# Predicted effects of binder edits at the YgiN interface

The target is quinol monooxygenase YgiN, and the binder is an antibody Fv.

Target sequence: MTIIVAGKLLLKAGMREEFIEKSIPAILLARQNKACVDFSVSPDSVDANRVNIFEQWTTEEALTKFRDSGPESDTLSMVEVVDIKEFTL

Starting design, heavy chain then light chain, each numbered sequentially from its first residue: VH: QVQLVQSGSELKKPGASVKVSCKASGYDFTDYYMNWVRQAPGQGLEWMGWILAGMDKPTYAQGFTGRFVFSLDTSVSTAYLQISSLKAEDTAVYYCARDRTSMVFFTTYSYGMGVWGQGTTVTVSS VL: DIQMTQSPSTLSASVGDRVTITCRASQSISTWLAWYQQKPGKAPKLLIYKAKFLESGVPSRFSGSGSGTEFTLTISSLQPDDFATYYCQQGYEEPLTFGQGTKLEIK

This is the structural model for those sequences.
């Protein structure tokens, strides 16, 4: 089973560098999980207020558990729009 | 222990206003959506909308976009539902309910409402 | 909006029976479905999330299945404590919507 989580976040002006920095603990934790094939939070090359999200998981159970117990983050206040979808392949 | 404790029942006349409080404890209040759910007497559950601290736009279901206002006071970890210009059809039990999954992972989906307040009965009669 | 339709509206059964409640979505919601139990005068209680995962503290006689548009809640051996109304709810897209409820009466 392959689960893809992909999309974008539109951030408040000037917040992108801080957002990515604060996301690093969650990225590192996800990448240590054997069911996580990849996890990334990347700046968009065109829109300075946009980050792109990509995750790939091998089981729904691992993704759900990660979301229940992942590291605390102080990033919600930086975000204006969330446009992230899940796909089961 | 995660808990949601709501303010007490209200008896109001048509045209009045009411503000229901929902005090949260035992978790990081700003990381989870707070839902509001209505249940009219003898009826099913009706989603009114949700609100998240740190994002400036609550979502209201259609039919709740006028007289119903969600707000938060993060300094006391409390969510509020304000209903203005009360009508007899607003008579219901109003619940606050926390969505199950932390929004630090920015999911656009709801896993369901894992923690519920005890409900606040609002009765509107002349 | 995604309409959720439960069947049956009322179900009578005896202690020990296997009970199945169904929920149909008006469009695919993948596996984004929750089940709730509500007893008179009480708040709803989450039983099942993501169609099949059991919430902590919920008895193992409860199970959920389905994906897309068709979902079931099953109680494998009905107990007296299971007398309640059951609701499904889709979490796929706003507005979140509930089924109309299924009242389970114990003979």
């Amino acid at each position: 089973m392959t689960i893809i989580v992909a999309g974008k976040l539109l951030l408040k002006a000037g917040m992108r560098e801080e957002f990515i920095e604060k996301s690093i603990p969650a990225i590192l934790l996800a990448r240590q999980n054997k069911a996580c094939v990849d996890f990334s939070v990347s700046p968009d090359s065109v829109d300075a207020n946009r980050v792109n999200i990509f995750e790939q998981w091998t089981t729904e159970e691992a993704l759900t558990k990660f979301r229940d117990s992942g590291p605390e983050s102080d990033t919600l206040s930086m975000v204006e729009v969330v446009d992230i979808k899940e796909f089961t392949l | 222990q995660v808990q949601l404790v709501q303010s007490g029942s209200e008896l109001k006349k048509p045209g009045a206003s009411v503000k229901v409080s929902c005090k949260a404890s035992g978790y990081d209040f700003t990381d989870y959506y707070m839902n509001w759910v209505r249940q009219a007497p003898g009826q099913g559950l009706e989603w009114m909308g949700w609100i998240l601290a740190g994002m400036d736009k609550p979502t209201y279901a259609q039919g709740f976009t006028g007289r119903f206002v969600f707000s938060l006071d993060t300094s006391v970890s409390t969510a509020y539902l304000q209903i203005s210009s009360l009508k007899a059809e607003d008579t219901a039990v109003y619940y606050c309910a926390r969505d199950r999954t932390s929004m630090v992972f920015f999911t656009t989906y709801s896993y369901g409402m894992g923690v519920w307040g005890q409900g606040t009965t609002v009765t509107v009669s002349s | 909006d995604i309409q959720m339709t439960q069947s049956p509206s009322t179900l009578s059964a005896s202690v020990g029976d296997r009970v199945t409640i169904t929920c149909r979505a008006s469009q695919s919601i993948s596996t984004w479905l929750a089940w709730y139990q509500q007893k008179p005068g009480k708040a709803p209680k989450l039983l099942i999330y993501k169609a099949k995962f059991l919430e902590s503290g919920v008895p193992s006689r409860f199970s959920g299945s389905g994906s897309g548009t068709e979902f079931t809640l099953t109680i494998s051996s009905l107990q007296p404590d299971d007398f309640a109304t059951y609701y499904c709810q889709q979490g796929y897209e706003e507005p979140l919507t509930f089924g109309q409820g299924t009242k389970l009466e114990i003979k």

All structures and binding effects reported here are computed predictions; none has been measured.

## 1. Heavy-chain D31Y, Y109L and Y111L

The first mutant is built on the starting design, which serves as the reference. It carries three heavy-chain edits. Asp31, in CDR-H1, lightly touches target Ser73 and Leu76. Tyr109, in CDR-H3, lies against target Lys85 and Glu86, and its side chain hydrogen-bonds to the backbone of Glu86. Tyr111, also in CDR-H3, rests on target Arg67 and hydrogen-bonds to it.

Upon D31Y, Y109L and Y111L, the complex with the target is predicted to form far less readily, and the reference stands. The model does not settle on a clear placement for this mutant, so its new contacts cannot be read. Leucine has no hydroxyl with which to replace the tyrosines' hydrogen bonds, which probably contributes, but the three edits are not separated.

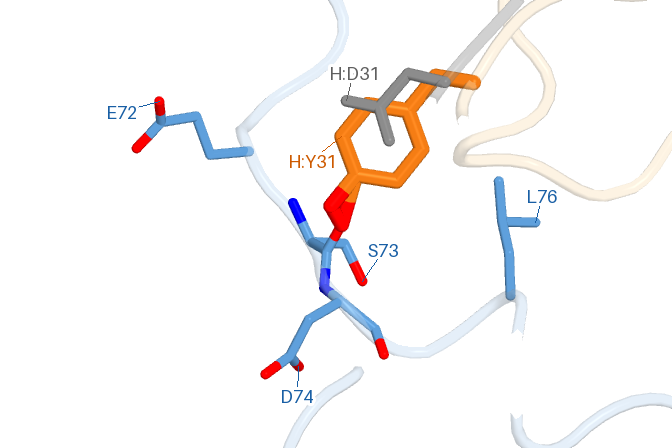
Close-up of heavy-chain D31Y, with the old side chain in gray, the new one in orange and target residues Glu72, Ser73, Asp74 and Leu76 in blue. Throughout, dashed lines are the polar contacts of just the one model drawn; only those that persist from model to model count as bonds in the text.

## 2. Heavy-chain K57Y and light-chain F53I

This mutant changes one residue in each chain. Heavy-chain Lys57, in CDR-H2, makes only slight contact with target Glu80. Light-chain Phe53, in CDR-L2, lies across target Glu60 and Glu61.

With K57Y and F53I in place, the binder is predicted to underperform the reference by a wide margin, and neither edit is kept. The modelled complex is too uncertain to show what the new tyrosine and isoleucine touch. Isoleucine is smaller than phenylalanine and lacks its flat ring, so it may cover the two glutamates less well. The K57Y edit could equally be responsible.

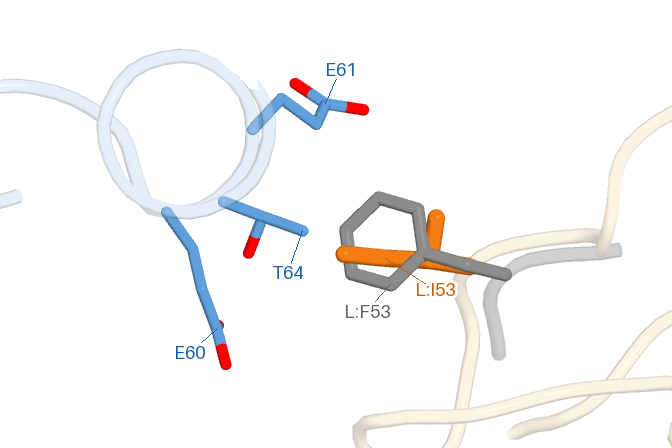
Close-up of light-chain F53I with target residues Glu60, Glu61 and Thr64.

## 3. Heavy-chain S102Y and Y111F

Both edits fall in CDR-H3. Heavy-chain Ser102 grazes target Arg67, the same residue that Tyr111 packs against and hydrogen-bonds. Y111F keeps the aromatic ring but removes the hydroxyl, while S102Y adds a large ring nearby.

The S102Y and Y111F variant is built from the reference. Toward the target, it is predicted to be much the weaker binder, and the reference is unchanged. No dependable arrangement emerges from the model, so the fate of the Arg67 contacts is unknown. Phenylalanine cannot make the tyrosine's side-chain hydrogen bond, which may matter here, although crowding from Tyr102 is also possible.

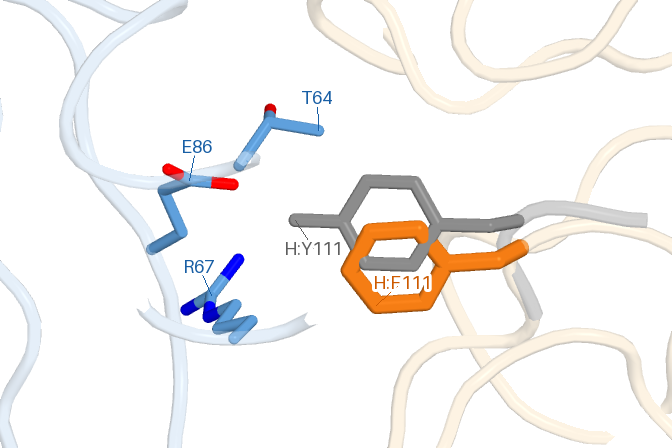
Close-up of heavy-chain Y111F with target residues Thr64, Arg67 and Glu86.

## 4. Heavy-chain G54I and Y109S, light-chain K52S

Heavy-chain Gly54, in CDR-H2, sits close to target Leu76 and Ser77 with little real contact. Heavy-chain Tyr109 covers target Lys85 and Glu86 and hydrogen-bonds through its side chain to the backbone of Glu86. Light-chain Lys52, in CDR-L2, forms a salt bridge with target Glu61.

Upon G54I, Y109S and K52S, the complex with the target is predicted to form far less readily. All three edits are dropped. The model gives no trustworthy view of the altered interface. Serine is uncharged and cannot restore the lysine's salt bridge, a likely cost, but the other two edits may weigh as much or more.

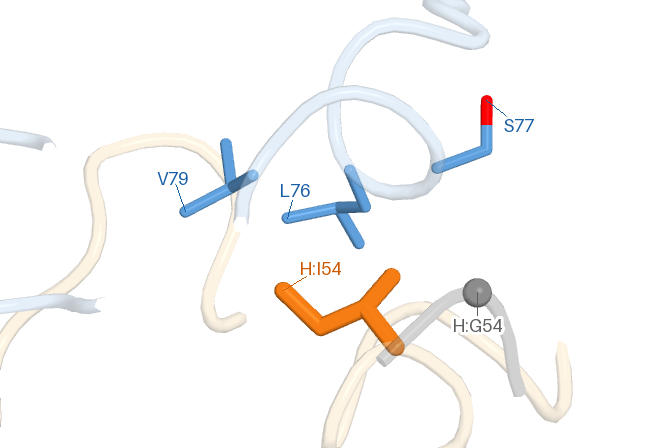
Close-up of heavy-chain G54I with target residues Leu76, Ser77 and Val79.

## 5. Heavy-chain T108M and Y109N

These neighbors in CDR-H3 both meet a target strand. Heavy-chain Thr108 rests on target Val82, and its side chain hydrogen-bonds to the backbone of Ile84. Tyr109 contacts target Lys85 and Glu86, with a side-chain hydrogen bond to the backbone of Glu86.

With T108M and Y109N in place, the binder is predicted to underperform the reference, plainly but not drastically. The reference carries on without them. Where the new side chains go remains unclear in the model. Methionine cannot replace threonine's hydrogen bond, and asparagine lacks tyrosine's broad ring; either change could account for the loss.

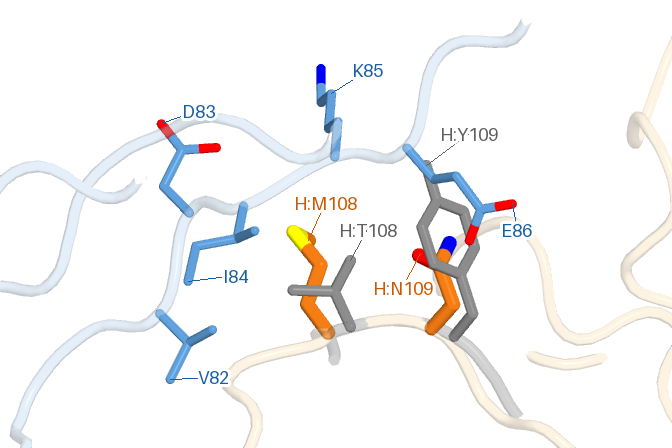
Close-up of heavy-chain T108M and Y109N with target residues Val82, Asp83, Ile84, Lys85 and Glu86.

## 6. Heavy-chain V104N and T108N

Two CDR-H3 residues become asparagine. Heavy-chain Val104 lies against target Ser73, in a loop. Thr108 touches target Val82 and hydrogen-bonds through its side chain to the backbone of Ile84.

The V104N and T108N variant is built from the reference. Toward the target, it is predicted to be the stronger binder, and with both edits it becomes the new reference. Asn108 still rests on Val82, and its side chain now hydrogen-bonds to the backbone of both Val82 and Ile84. Asn104 makes only light contact with Pro71, Glu72 and Ser73. The extra hydrogen bond at 108 is a plausible source of the gain, though V104N is not tested apart from it.

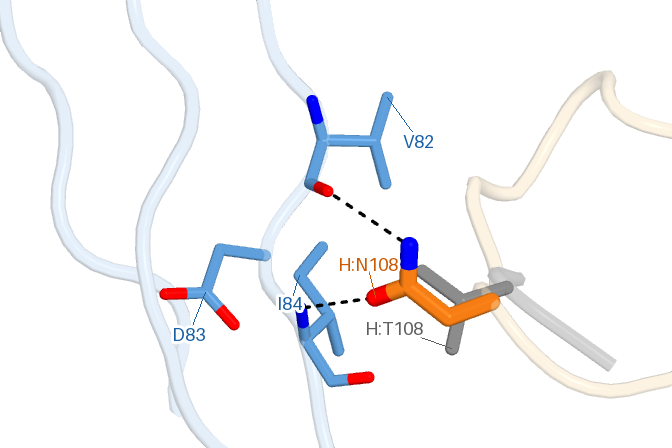
Close-up of heavy-chain T108N with target residues Val82, Asp83 and Ile84.

## 7. Heavy-chain N104M and Y111L

This mutant starts from the design carrying Asn104 and Asn108. Heavy-chain Asn104 lightly touches target Pro71, Glu72 and Ser73, while heavy-chain Tyr111 hydrogen-bonds to target Arg67.

Upon N104M and Y111L, the complex with the target is predicted to form far less readily, so Asn104 and Tyr111 stay. Met104 now packs against target Ala26 and Pro71, but Leu111 has no lasting contact. Light-chain Tyr49 gains a hydrogen bond to Asp68, and light-chain Phe53 reaches Thr64. Against this, Asn108 loses its hydrogen bonds to the backbone of Val82 and Ile84, and heavy-chain Phe106 leaves Val82. Leucine cannot hydrogen-bond to Arg67 as tyrosine does, which may help explain the loss.

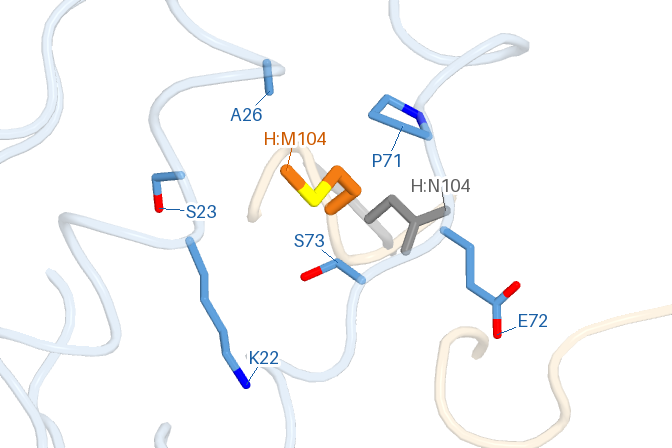
Close-up of heavy-chain N104M with target residues Lys22, Ser23, Ala26, Pro71, Glu72 and Ser73.

## 8. Heavy-chain T101I and light-chain W32F

Heavy-chain Thr101, in CDR-H3, has no lasting contact with the target. Light-chain Trp32, in CDR-L1, rests on target Glu86.

With T101I and W32F in place, the binder is predicted to outperform the reference, and both edits are carried forward. Ile101 now lies against target Arg67, and Phe32 keeps the contact with Glu86. Light-chain Lys52 also gains a salt bridge with Glu60. Isoleucine's larger hydrocarbon side chain may account for the added contact at 101, but the improvement belongs to the pair.

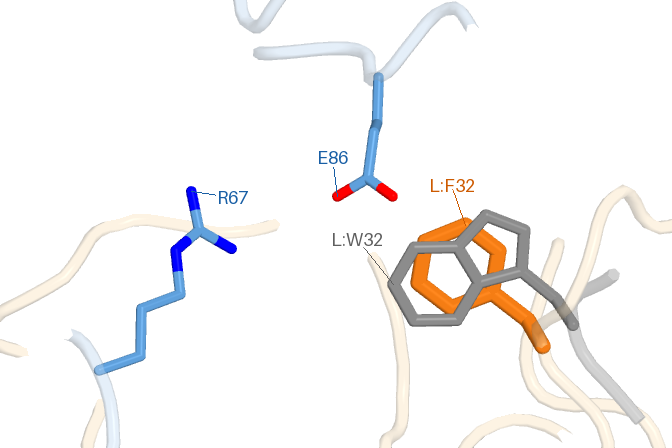
Close-up of light-chain W32F with target residues Arg67 and Glu86.

## 9. Heavy-chain D56G and N104F

Heavy-chain Asp56, in CDR-H2, does not steadily touch the target. Heavy-chain Asn104 skims a stretch of target loop and helix from Glu72 to Leu76.

The D56G and N104F variant is built from the reference. Toward the target, it is predicted to be the weaker binder, by a plain margin, and Asp56 and Asn104 are retained. Gly56 is still without contact. Phe104 packs on Ala26 and Pro71, and heavy-chain Met55 picks up Glu80, but heavy-chain Phe105 loses Gly70 and Phe106 loses Thr75. A bulky phenylalanine at 104 may disturb its neighbors, though D56G cannot be excluded as a cause.

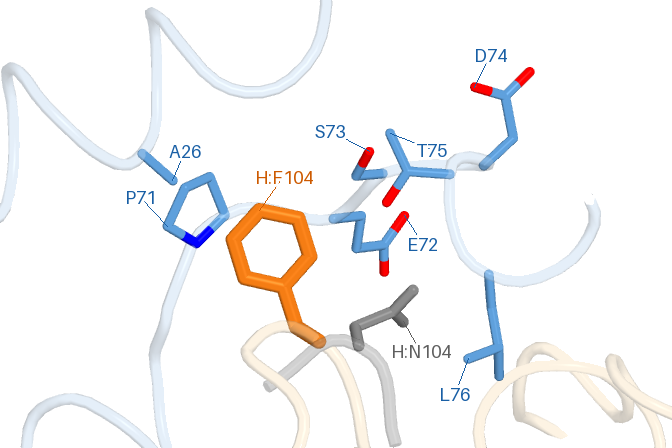
Close-up of heavy-chain N104F with target residues Ala26, Pro71, Glu72, Ser73, Asp74, Thr75 and Leu76.

## 10. Heavy-chain F106L and Y109L

Heavy-chain Phe106 sits among target Leu9, Phe19, Thr75, Leu76, Val79 and Val82, a largely hydrophobic patch. Tyr109 lies on target Lys85 and Glu86 and hydrogen-bonds through its side chain to the backbone of Glu86.

Upon F106L and Y109L, the complex with the target is predicted to form far less readily, and both aromatic residues remain. The modelled interface is not defined well enough to list new contacts. Leucine is also hydrophobic but smaller than phenylalanine, so it may fill the patch less completely. The loss of Tyr109 confounds that reading.

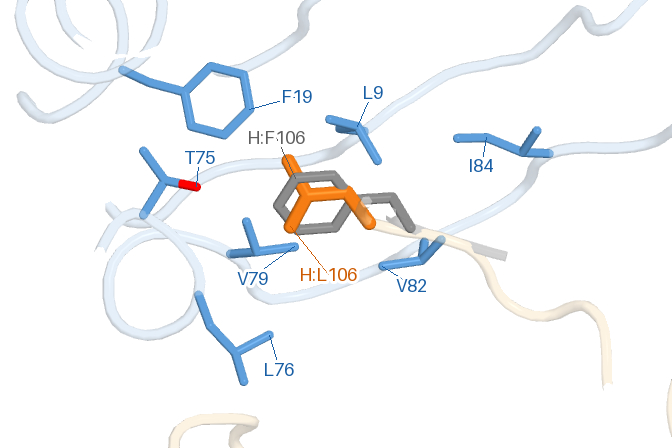
Close-up of heavy-chain F106L with target residues Leu9, Phe19, Thr75, Leu76, Val79, Val82 and Ile84.

## 11. Heavy-chain D31N and P58Q

Heavy-chain Asp31, in CDR-H1, lies close to target Glu72, placing two negative charges near each other. Heavy-chain Pro58, in CDR-H2, has no steady contact with the target.

With D31N and P58Q in place, the binder is predicted to outperform the reference, which now takes on both edits. Asn31 only skims target Leu76, and Gln58 remains out of contact. Asparagine is neutral, so relief of the repulsion with Glu72 is a reasonable inference. Any contribution from Gln58 is not visible in the contacts.

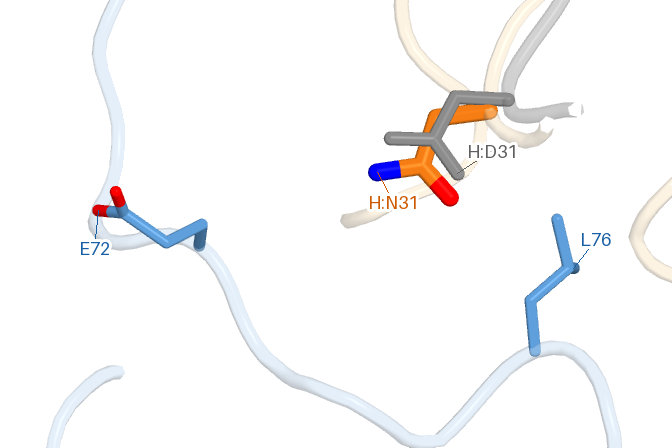
Close-up of heavy-chain D31N with target residues Glu72 and Leu76.

## 12. Heavy-chain D28T and light-chain K52R

Heavy-chain Asp28, in CDR-H1, makes no steady contact in the current reference. Light-chain Lys52 forms a salt bridge with target Glu60.

The D28T and K52R variant is built from the reference. Toward the target, it is predicted to be neither stronger nor weaker, and neither edit is carried forward. Thr28 gains a hydrogen bond to target Glu72, and Arg52 forms salt bridges with both Glu60 and Glu61. Arginine keeps the positive charge that suits these acids. The contacts do not explain why the additions bring no predicted benefit.

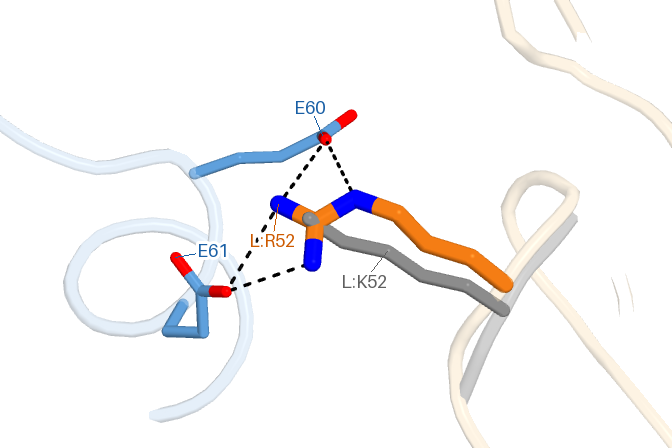
Close-up of light-chain K52R with target residues Glu60 and Glu61.

## 13. Heavy-chain Y33K and Y111W, light-chain K52R

Heavy-chain Tyr33, in CDR-H1, has no lasting target contact. Heavy-chain Tyr111 lies against target Thr64, and light-chain Lys52 pairs with target Glu60.

Upon Y33K, Y111W and K52R, the complex with the target is predicted to form more readily, and all three edits enter the reference. Trp111 covers both Thr64 and Arg67, while Arg52 bridges Glu60 and Glu61. Lys33 stays out of contact. Elsewhere, heavy-chain Met55 reaches Glu80 and Phe105 reaches Phe39; light-chain Lys50 gains a hydrogen bond to Thr64 but loses its salt bridge with Glu86. Tryptophan's larger aromatic surface may explain the wider contact at 111, but the gain is shared among three edits.

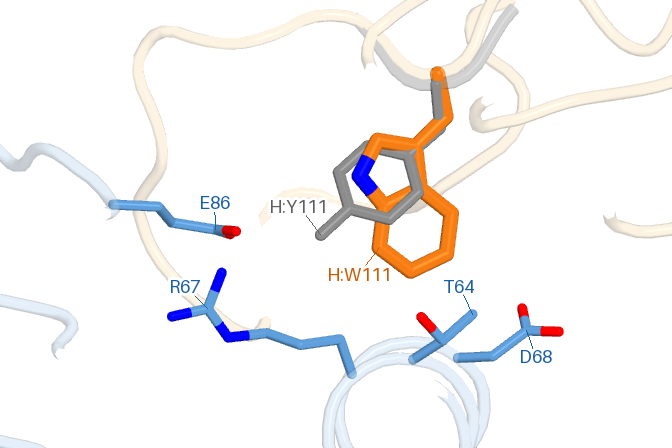
Close-up of heavy-chain Y111W with target residues Thr64, Arg67, Asp68 and Glu86.

## 14. Heavy-chain G54Y, N108V and W111F

Heavy-chain Gly54 forms a backbone-to-backbone hydrogen bond with target Ser77. Asn108 touches Val82 and hydrogen-bonds through its side chain to the backbone of Val82 and Ile84. Trp111 packs against Thr64 and Arg67.

With G54Y, N108V and W111F in place, the binder is predicted to underperform the reference by a wide margin, and all three are set aside. Tyr54 lies on Leu76 and Ser77, Val108 keeps only its contact with Val82, and Phe111 keeps only Arg67. Heavy-chain Phe105 also loses Ala26 and Phe39. Valine's side chain cannot hydrogen-bond, so the lost pairing with the strand is a likely factor, among others.

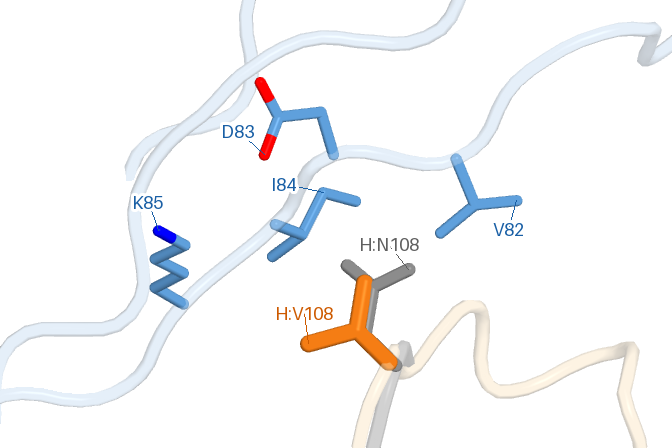
Close-up of heavy-chain N108V with target residues Val82, Asp83, Ile84 and Lys85.

## 15. Heavy-chain M55F and light-chain K50Q

Heavy-chain Met55, in CDR-H2, rests on target Leu76, Val79, Glu80 and Val82. Light-chain Lys50, in CDR-L2, packs on Glu60, forms a salt bridge with it and hydrogen-bonds to Thr64.

The M55F and K50Q variant is built from the reference. Toward the target, it is predicted to be much the weaker binder, so Met55 and Lys50 stay. Phe55 touches the same four residues as methionine did. Gln50 keeps only a hydrogen bond to Glu60, Arg52 loses its salt bridge with Glu61, and Phe105 again loses Ala26 and Phe39. Neutral glutamine cannot form a salt bridge, which may account for part of the drop.

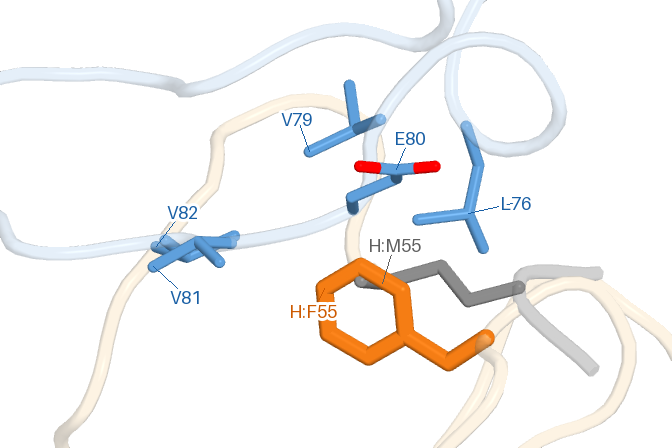
Close-up of heavy-chain M55F with target residues Leu76, Val79, Glu80, Val81 and Val82.

## 16. Heavy-chain F106L and light-chain K50Q

Heavy-chain Phe106 fills the patch formed by target Leu9, Phe19, Leu76, Val79 and Val82. Light-chain Lys50 again provides the salt bridge with Glu60 and the hydrogen bond to Thr64.

Upon F106L and K50Q, the complex with the target is predicted to form far less readily, and the reference is unchanged. The model leaves the new side chains without a reliable position. A smaller hydrophobic group at 106 and a lost positive charge at 50 are both plausible causes, and this mutant cannot divide the blame.

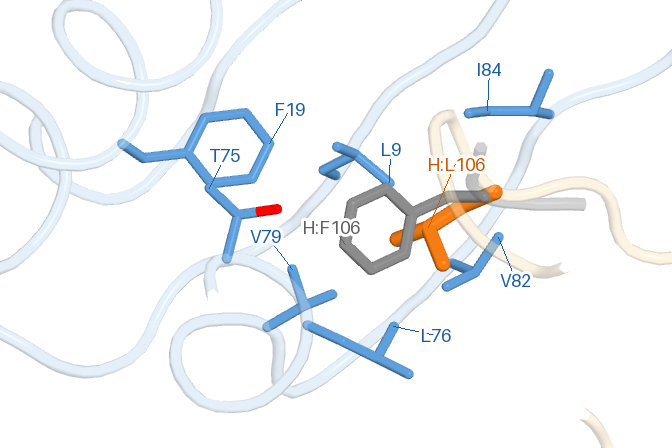
Close-up of heavy-chain F106L with target residues Leu9, Phe19, Thr75, Leu76, Val79, Val82 and Ile84.

## Final design

The best design overall is the mutant from section 13, predicted to bind far better than the starting design. It carries heavy-chain D31N, Y33K, P58Q, T101I, V104N, T108N and Y111W, with light-chain W32F and K52R.

Final design, heavy chain then light chain: VH: QVQLVQSGSELKKPGASVKVSCKASGYDFTNYKMNWVRQAPGQGLEWMGWILAGMDKQTYAQGFTGRFVFSLDTSVSTAYLQISSLKAEDTAVYYCARDRISMNFFTNYSWGMGVWGQGTTVTVSS VL: DIQMTQSPSTLSASVGDRVTITCRASQSISTFLAWYQQKPGKAPKLLIYKARFLESGVPSRFSGSGSGTEFTLTISSLQPDDFATYYCQQGYEEPLTFGQGTKLEIK

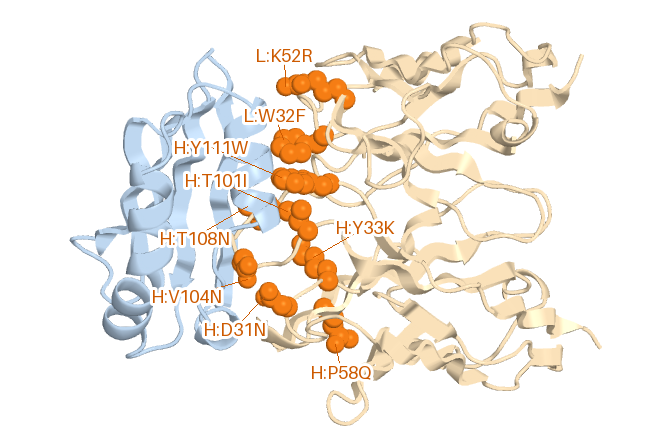
The whole final complex, with the target in pale blue, the binder in pale orange and the side chains that differ from the start as orange spheres.

## What this target wants from a binder

The predictions favor a heavy-chain CDR-H3 that brings aromatic bulk to the hydrophobic patch and polar groups to the neighboring strand. At 106, phenylalanine is favored over leucine, which appears in two losing mutants, each with another edit. At 108, asparagine is favored: it can hydrogen-bond to the backbone of Val82 and Ile84, whereas mutants with methionine or valine fare worse. Tyr109 is best left alone, since leucine, serine and asparagine all appear in losing combinations. At 111, a large aromatic residue that covers Arg67 looks best. Tryptophan is in the final design, while leucine and phenylalanine occur only in weaker mutants.

Position 104 favors small, polar asparagine over methionine or phenylalanine, even though both of those gain contacts. More contact is therefore not always better.

On the light chain, the acidic pair Glu60 and Glu61 calls for positive charge at 50 and 52. Neutral replacements appear only in losing mutants, and arginine at 52 reaches both acids. Phe53 also seems worth keeping, on the evidence of one combined mutant.

In CDR-H1, a neutral asparagine at 31 is favored over an acid facing Glu72, although tyrosine there belongs to a losing set. In CDR-H2, Gly54 and Met55 are safer unchanged, as bulkier or aromatic replacements accompany large predicted losses. Because every mutant combines edits, these are preferences to test one at a time, not settled rules.